Antibody substitutions against a Roseibacillus DUF2007 protein

A glutamate on a helix, flanked by small and nonpolar side chains, marks the site studied here. The target is a DUF2007 domain-containing protein from Roseibacillus, possibly just one domain of it, and the binder is an antibody Fv with a heavy chain (HC) and a light chain (LC). All structures and binding effects described are computed predictions, and none has been measured.

Target: MKELFRHHDHAKVGLLESILTEAGIEIFLRNRNLTMSGLSEIPIPEFYPAICVVNEEDEERALQIVSTFLEDEKRPLGEDWTCPSCKESVPDSMSECWNCQTAAEPVG

Starting binder: VH: EVQLVESGGGLVQPGGSLRLSCAASGFTSRVPMMHWVRQAPGKGLEWVASILLGPGDTYYADSVKGRFTISADTSKNTAYLQMNSLRAEDTAVYYCARHGSYNEIYWGQGTLVTVSS VL: DIQMTQSPSSLSASVGDRVTITCRASQRVYSDNGFAWYQQKPGKAPKLLIYSASNLASGVPSRFSGSRSGTDFTLTISSLQPEDFATYYCQQVHKYGTRTFGQGTKVEIK

Backbone model:
């Protein structure tokens, strides 16, 4: 198992756990019980809750999700793009057109 | 305080299109997951589609794949469901749902879509 | 695909009874993380009760509990209250991010 993320904030760890789970990635949470026992009051990173990916085949995708989530917390929003097929305005968050499902044109 | 409000439902003929919106307000953190779930009159819940806002991944039930598209505008905290090639079987109340935190999921009130001649 | 089958489809019970609802996966699942229980009252949106098979959602009374044994996931209400009259759904997130609800269990109070 590869550890993906560790943080003293249970809400942040829990939210990222739910995101990975919703993406269908099997994860394992270390030190969850240590926090419930009050050990999280000790400022030792080894006691922090930690998210691990169970299956080696999911490691790269899981790391991409974690990295993207952490970066997106502070990133300014990008501009809408125009669908090359139907000419509708498409939000930056979409990789394909909401109207006709045409994929976004690759950028550089 | 925290709200999800669906809109865009209505009566439409088979083969028609509708676009549903789900506007979120009052959330204290970025919420990266939004879902659409429908319920036909007198029937159980059926998941329709989900979106991960950060990576942009989208997920669809087999019953709607190729006909429905989920999207989001993070600047407006709004998710959309574009429904094309509608069928009578798509008649349902459509709910949107969104995490408030790892142990909270909020749901909208639902919007009725009726597909009928 | 993993199918989720709930039993029973409906039940009647008295206030104070212990109620058990089962959701069976058609195949073994490796993790509890993607499994949830929802409550829905007539005319209302669903409400999350249990996430990750056994964890109470925010604000949910402790009379609700969830567990797993093999392919069977169980929701237990230790002492049924009048406000627990509702339909209960299980949900499982599958590999690749799809998900399935069970068909529902209607709980009626005698």
């Amino acid at each position: 198992m590869k550890e993906l993320f560790r943080h003293h904030d249970h809400a942040k760890v829990g939210l990222l756990e739910s995101i990975l789970t919703e993406a269908g990635i099997e994860i394992f949470l270390r030190n969850r019980n240590l926090t419930m026992s009050g050990l999280s009051e000790i400022p030792i990173p080894e006691f922090y809750p930690a998210i691990c990916v169970v299956n080696e085949e999911d490691e790269e995708r899981a790391l991409q999700i974690v990295s993207t989530f952490l970066e997106d917390e502070k990133r300014p929003l990008g501009e809408d793009w125009t669908c090359p097929s139907c000419k509708e305005s498409v939000p930056d968050s979409m990789s394909e057109c909401w109207n006709c499902q045409t994929a976004a044109e690759p950028v550089g | 305080e925290v709200q999800l409000v669906e809109s865009g439902g209505g009566l439409v003929q088979p083969g028609g299109s509708l676009r549903l919106s789900c506007a979120a307000s009052g959330f204290t953190s970025r919420v990266p997951m939004m879902h659409w779930v429908r319920q036909a009159p007198g029937k159980g819940l059926e998941w329709v589609a989900s979106i991960l806002l950060g990576p942009g991944d989208t997920y669809y039930a087999d019953s709607v794949k190729g006909r429905f598209t989920i999207s989001a505008d993070t600047s407006k905290n709004t998710a959309y469901l574009q429904m094309n090639s509608l069928r009578a079987e798509d008649t349902a109340v459509y709910y949107c749902a969104r995490h408030g935190s790892y142990n909270e999921i909020y749901w909208g009130q639902g919007t009725l879509v009726t597909v009928s001649s | 695909d993993i199918q989720m089958t709930q039993s029973p489809s409906s039940l009647s019970a008295s206030v104070g009874d212990r109620v058990t609802i089962t959701c069976r996966a058609s195949q073994r699942v490796y993790s509890d993380n993607g499994f949830a229980w929802y409550q829905q009252k007539p005319g209302k949106a669903p409400k999350l009760l249990i996430y990750s098979a056994s964890n109470l959602a925010s604000g949910v009374p402790s009379r609700f509990s969830g567990s797993r044994s093999g392919t069977d996931f169980t929701l237990t209400i230790s002492s049924l209250q009048p406000e627990d009259f509702a339909t209960y759904y299980c949900q499982q997130v599958h590999k690749y991010g799809t998900r399935t609800f069970g068909q529902g269990t209607k709980v009626e109070i005698k």

Numbering is sequential along each chain. Binder residues are marked HC or LC, and the glutamate is target Glu22. Each trial alters the template, the best design so far, and is compared with it.

1. LC Val93His: keep or toss, binding-wise? Toss; predicted binding worsens. LC Val93, in CDR-L3, rests against target Glu22. The histidine variant yields no reliable model of the complex, so its contacts are unknown, but a rigid polar ring may fit poorly where the compact valine sits.

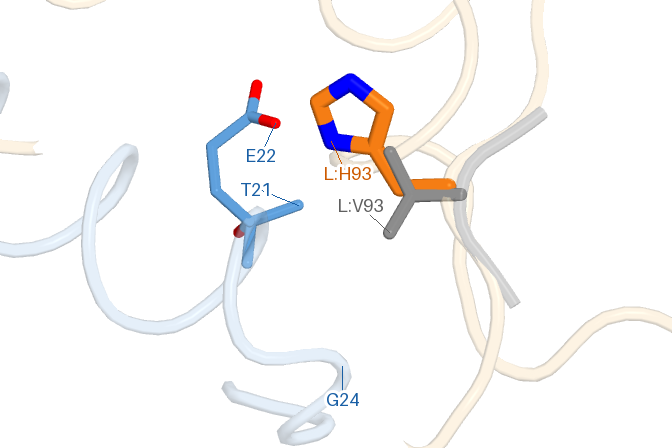
LC Val93His on the template's structure near target Thr21, Glu22 and Gly24, with the old side chain gray, the new one orange and target residues blue. The close-ups each come from a single predicted structure, whose polar contacts are dashed; the description keeps to bonds found in a majority of the models.

2. Does HC Tyr102Phe render the binder less effective at binding the target? No; it is predicted to be about equally effective, and the template stays. The CDR-H3 tyrosine lies against target Ala11 and Gly14, while phenylalanine retains only the Gly14 contact. The hydroxyl appears to add little here.

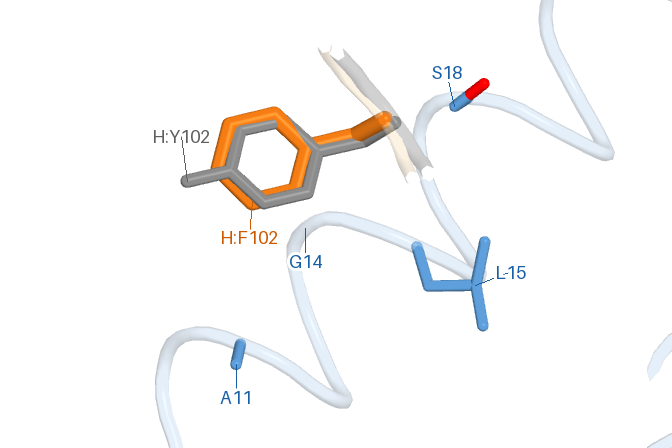
HC Tyr102Phe beside target Ala11, Gly14, Leu15 and Ser18.

3. Would LC Arg99Lys disrupt binding to the target? No, it enhances predicted binding, and the variant becomes the template. The CDR-L3 arginine forms a salt bridge with target Glu22 and a hydrogen bond to its backbone. Lysine keeps the positive charge and the hydrogen bond, but in this model the salt bridge disappears, as does one between HC Asp57 and target Arg61. These contacts do not explain the gain.

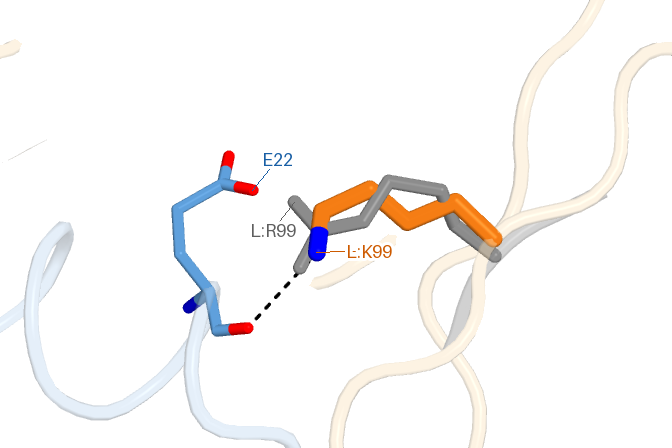
LC Arg99Lys next to target Glu22.

4. For binding to the target, is the HC Pro32Asn variant an upgrade or a downgrade? A predicted upgrade, and it is carried forward. The CDR-H1 proline presses against target Ile19, whereas asparagine only grazes Leu15 and Ile19. However, HC Val31 now meets target Thr68, and the bridge from HC Asp57 to target Arg61 returns. Removing proline's backbone constraint may let the loop settle more favorably.

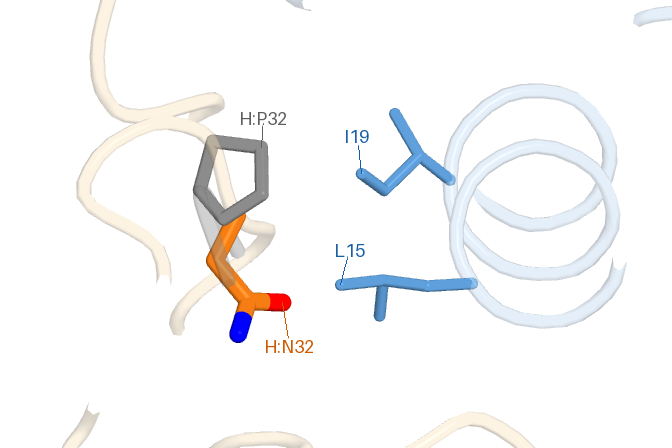
HC Pro32Asn near target Leu15 and Ile19.

5. HC Ser29His: keep or toss? Either; predicted binding is essentially unaffected, so serine stays. In CDR-H1, histidine makes fuller contact with target Leu15 and Phe69, which serine hardly reaches. HC His99 also gains contact with target Glu22, while HC Tyr102 loses touch with target Gly14. The gains and the loss may offset one another.

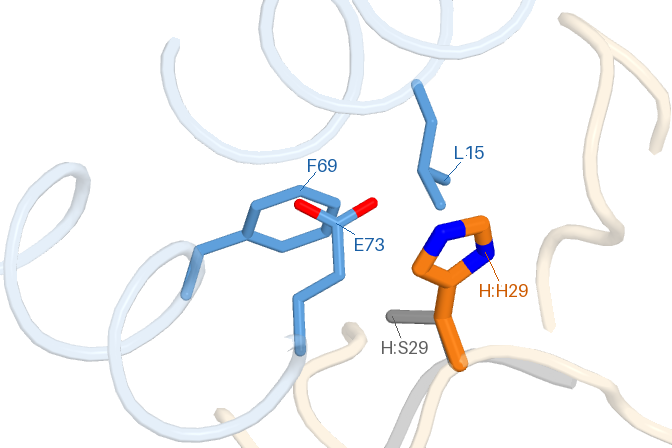
HC Ser29His with target Leu15, Phe69 and Glu73.

6. Does HC Met33Val + Ser101His + Glu104Arg render the binder less effective? No, it is predicted to be more effective, and all three enter the template. In CDR-H1, HC Val33 contacts target Ile19 and Glu22, where methionine contacted Glu22 and Ala23. In CDR-H3, HC His101 covers target Ala11 and Leu15, whereas serine only brushed Leu15. HC position 104 makes no lasting target contact with either side chain.

The binder also shifts. HC Tyr102 gains a backbone-to-backbone hydrogen bond with target Ala11, HC Asn103 bonds to the backbone of target Gly14, and HC His99 meets target Glu22. Hydrogen bonds are lost from HC Arg30 to the backbone of target Asp72 and Arg75, and from HC His35 to target Glu22. A closer fit of CDR-H3 along the helix may explain the gain, though this trial cannot credit any single substitution.

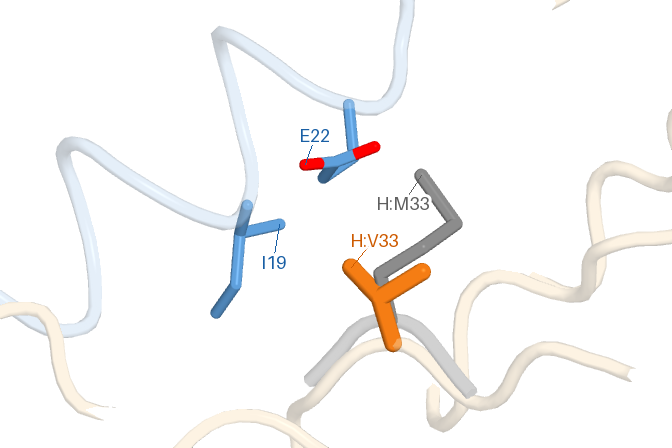
HC Met33Val beside target Ile19 and Glu22.

7. Would HC Leu52Lys disrupt binding to the target? Yes, predicted binding is severely disrupted, and leucine stays. This CDR-H2 residue sits against target Ala23. No dependable structure emerges for the lysine variant, but placing a charge against a nonpolar surface is likely to be costly.

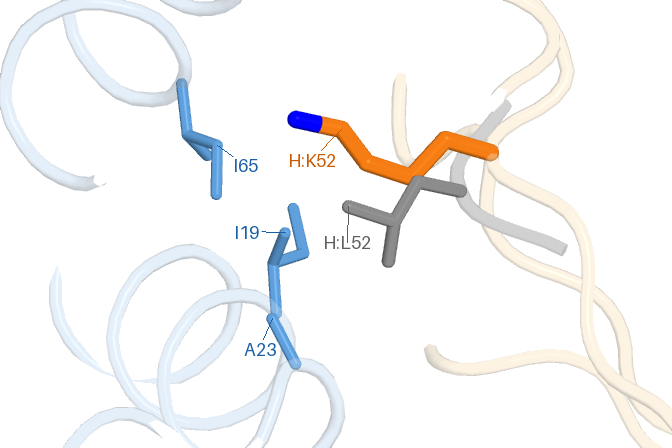
HC Leu52Lys on the template's structure near target Ile19, Ala23 and Ile65.

8. Is the HC Val33Met variant an upgrade or a downgrade for binding? Neither; it is a predicted sideways move, and valine stays. Restoring methionine trades contact with target Ile19 for Ala23 while retaining Glu22. Either nonpolar side chain seems to serve, which suggests that the gain in trial 6 comes from HC Ser101His, HC Glu104Arg or both.

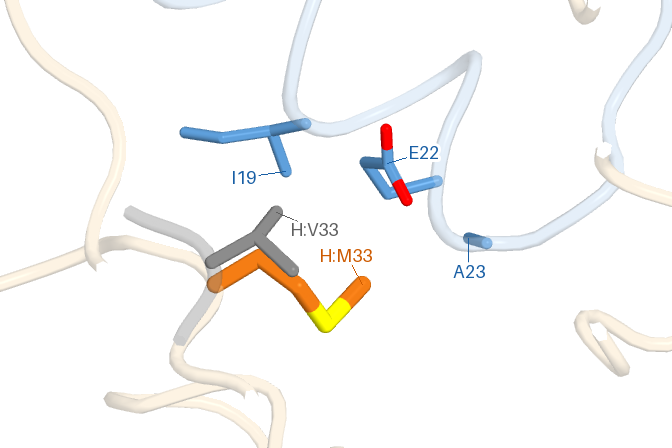
HC Val33Met with target Ile19, Glu22 and Ala23.

9. LC His94Gly: keep or toss? Either; computed binding hardly changes, and the template stands. Both histidine and glycine at this CDR-L3 position only skim target Gly24, so the ring apparently contributes little to the interface.

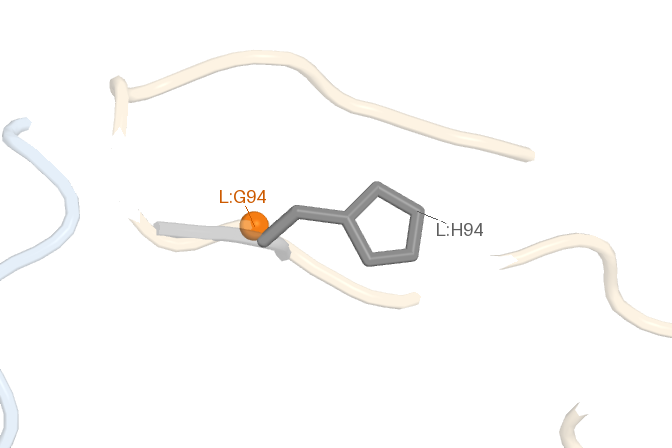
LC His94Gly, with no target residue close enough to be drawn.

10. Does LC Ser52Leu make the binder less effective? No; it is about equally effective in the prediction, and serine stays. The CDR-L2 serine lies just within reach of target Glu17 and Arg32, and leucine settles against Glu17. Hydrogen bonds appear from HC Asn103 to target Ser18 and from LC Ser31 to target Glu26, while LC Asn33 loses its packing against target Ile27. A nonpolar side chain may have little to gain beside these charged residues.

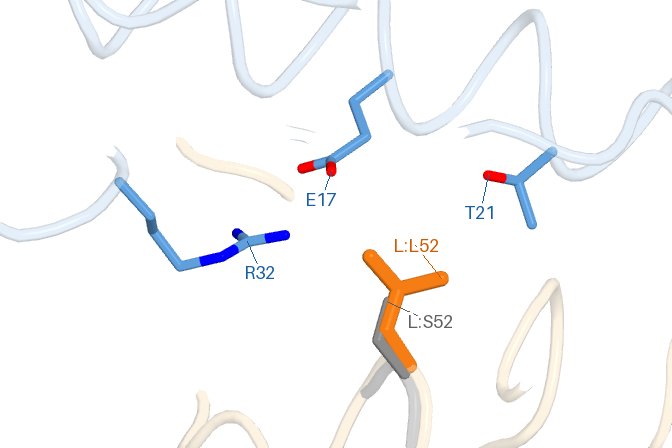
LC Ser52Leu near target Glu17, Thr21 and Arg32.

11. Would LC Ser31Asn disrupt binding? No, predicted binding looks undisturbed, and the template is unchanged. Serine and asparagine both lean on target Glu26 from CDR-L1, so either small polar side chain seems adequate beside this target loop.

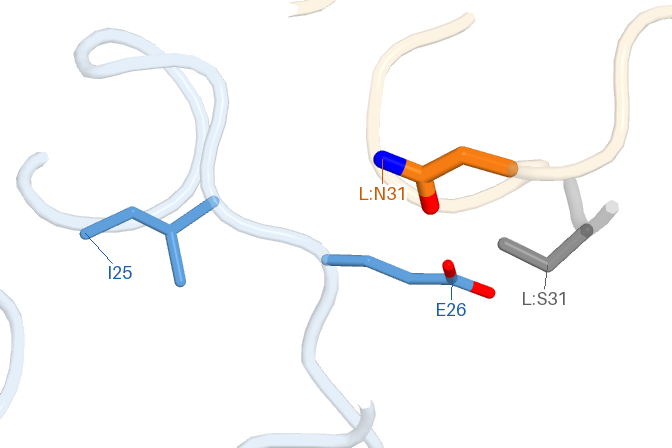
LC Ser31Asn beside target Ile25 and Glu26.

12. Is HC His99Asn + LC Asn33Asp + LC Lys95Tyr an upgrade or a downgrade for binding? A predicted downgrade, so none is retained. In CDR-H3, HC Asn99 preserves histidine's contacts with target Ser18 and Glu22 and adds a hydrogen bond to Glu22. In CDR-L1, LC Asp33 stays against target Ile27 and bonds to its backbone, but gives up asparagine's hydrogen bonds to Thr21 and the Ile25 backbone. In CDR-L3, LC Tyr95 only grazes target Gly24 and Asn55, forfeiting lysine's salt bridge with target Glu57. Lost polar pairings are a plausible cause, though the substitutions cannot be separated here.

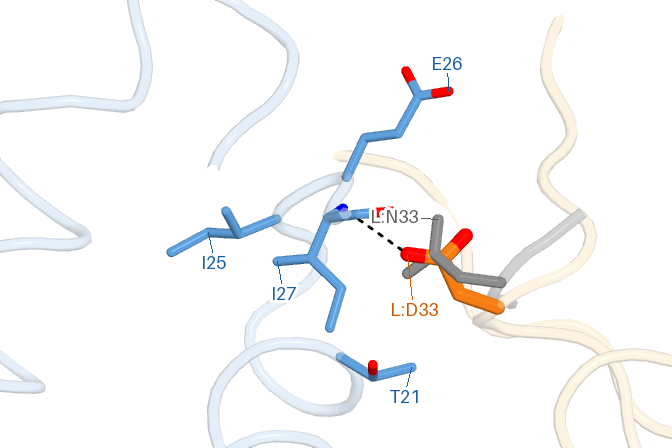
LC Asn33Asp with target Thr21, Ile25, Glu26 and Ile27.

13. HC Arg30Asp + Pro55Asp + Asn103Gly: keep or toss? Toss; predicted binding worsens greatly. HC Arg30, in CDR-H1, forms a salt bridge and a backbone hydrogen bond with target Asp72 and lies against the like-charged Arg75; aspartate merely brushes target Thr68. HC Pro55, in CDR-H2, rests on target Thr68, while its replacement scarcely reaches Arg61 and Gln64. HC Gly103 loses asparagine's hydrogen bonds to target Glu17 and the Gly14 backbone, and only skims Leu15 and Ile19. The binder shifts, and HC His101 leaves target Leu15. With all three heavy-chain loops losing contacts, no one substitution can be blamed.

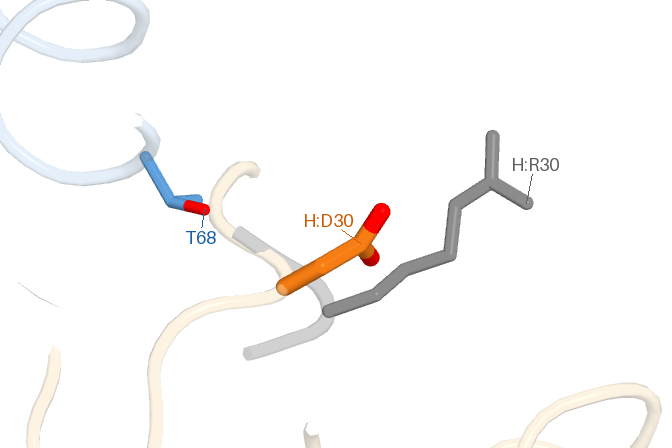
HC Arg30Asp near target Thr68.

14. Does LC Asn33Asp alone render the binder less effective? No; it is predicted to be about equally effective, and asparagine stays. Aspartate again drops the hydrogen bonds to target Thr21 and Ile25, but it contacts Glu26 and Ile27 and bonds to the Ile27 backbone. Since this exchange is tolerated, the decline in trial 12 probably involves HC His99Asn, LC Lys95Tyr or the combination.

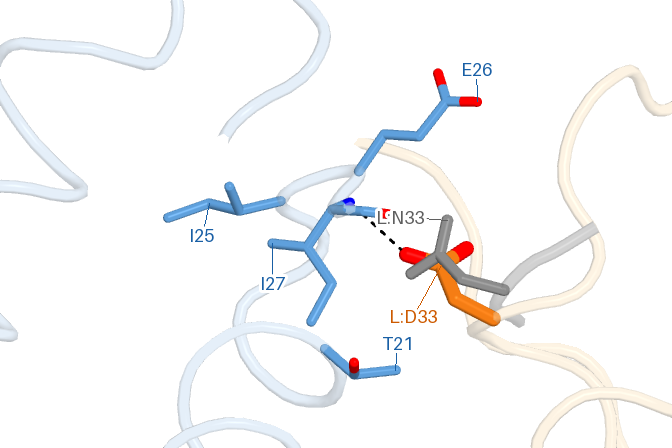
LC Asn33Asp beside target Thr21, Ile25, Glu26 and Ile27.

15. Would LC Asn55Gly disrupt binding? No, modelled binding is much the same, and the template stands. The CDR-L2 asparagine touches target Arg32, while glycine has no persistent target contact. That contact appears dispensable.

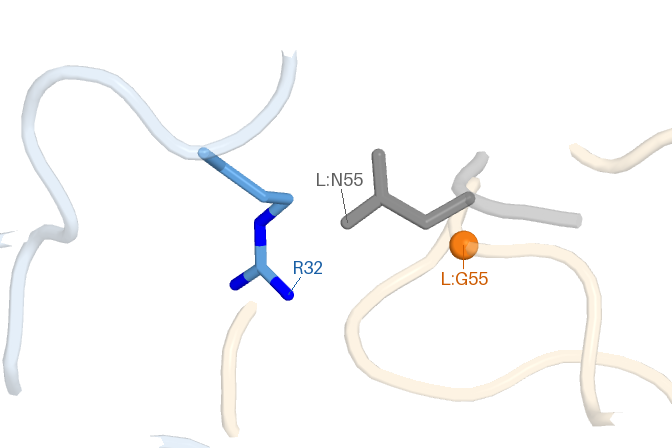
LC Asn55Gly near target Arg32.

16. Is HC Leu52Val + HC Tyr59Asp + LC Val93Met an upgrade or a downgrade for binding? A large predicted downgrade, and the template stays. HC Val52 still meets target Ala23, HC Asp59 loses the tyrosine's faint contact with that residue, and LC Met93 reaches target Thr21 as well as Glu22. The binder shifts, gaining hydrogen bonds from HC His99 to target Glu22 and from the backbone of LC Tyr30 and Ser31 to target Glu26. Meanwhile HC Tyr102 loses its backbone bond with target Ala11, and HC Asn103 loses its hold on target Gly14. Dislodging CDR-H3 may outweigh the gains, but which substitution causes it is unresolved.

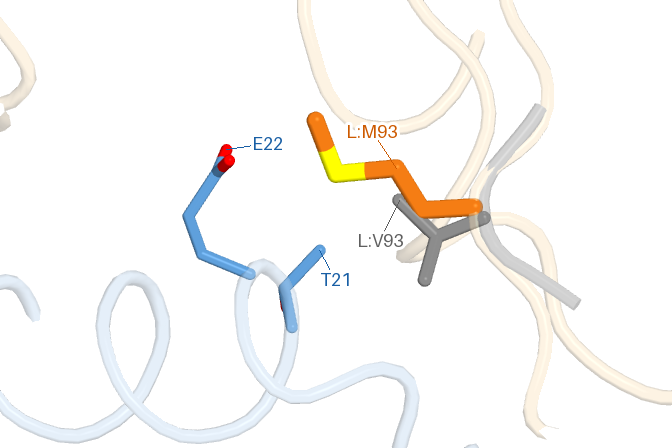
LC Val93Met with target Thr21 and Glu22.

17. HC Asn103His: keep or toss? Either; predicted binding is about the same, and asparagine stays. Histidine preserves the contact with target Gly14 and the hydrogen bond to Glu17, packs against Glu17, and exchanges the Gly14 backbone bond for a bond to target Arg32. Both polar side chains seem to find suitable partners here.

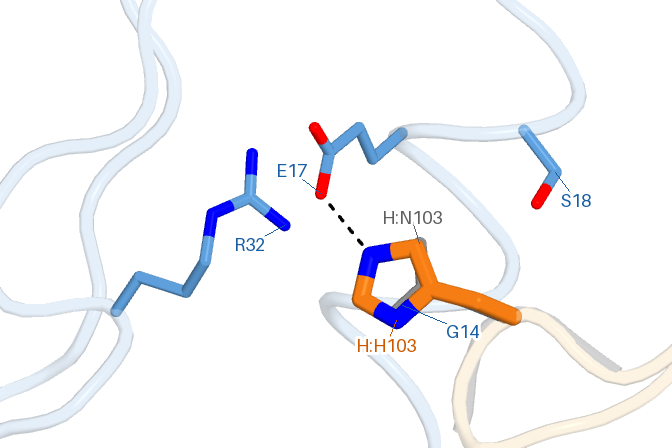
HC Asn103His among target Gly14, Glu17, Ser18 and Arg32.

The best design overall is the template from trial 6, carrying HC Pro32Asn + Met33Val + Ser101His + Glu104Arg and LC Arg99Lys. It is predicted to bind far better than the starting design.

Final binder: VH: EVQLVESGGGLVQPGGSLRLSCAASGFTSRVNVMHWVRQAPGKGLEWVASILLGPGDTYYADSVKGRFTISADTSKNTAYLQMNSLRAEDTAVYYCARHGHYNRIYWGQGTLVTVSS VL: DIQMTQSPSSLSASVGDRVTITCRASQRVYSDNGFAWYQQKPGKAPKLLIYSASNLASGVPSRFSGSRSGTDFTLTISSLQPEDFATYYCQQVHKYGTKTFGQGTKVEIK

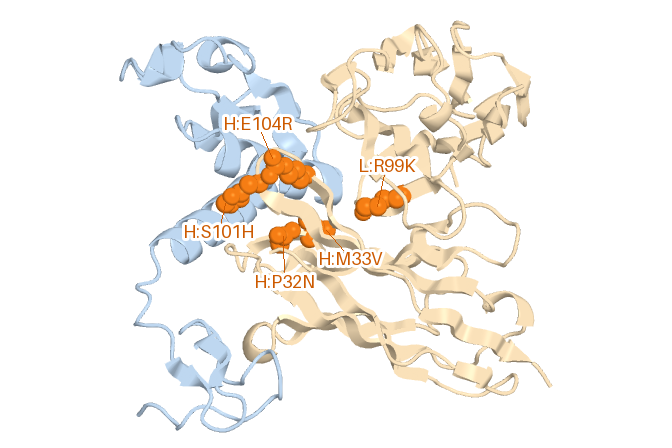
The final complex, with the target pale blue, the binder pale orange and side chains that differ from the start as orange spheres.

The predictions favor a binder that surrounds target Glu22 and follows its helix closely. Around that glutamate they favor lysine at LC 99, which forms a salt bridge with it in the final model, a compact valine at LC 93, and valine or methionine at HC 33, with HC His35 and His99 alongside. Target Ala23 suits the nonpolar HC Leu52. Toward target Ala11, Gly14, Leu15 and Glu17, the favored CDR-H3 has histidine at HC 101, an aromatic ring at HC 102 and a hydrogen-bonding asparagine or histidine at HC 103. Asparagine is preferred to proline at HC 32, perhaps for the loop's sake.

The salt bridges from HC Arg30 to target Asp72 and from LC Lys95 to target Glu57 look worth preserving, as does HC Pro55 against target Thr68, although each is altered only in combination. HC 29 and LC 31, 33, 52, 55 and 94 tolerate the substitutions tried without predicted benefit. The predictions argue against lysine at HC 52, histidine at LC 93, and combinations that strip away those salt bridges or pull CDR-H3 off the helix.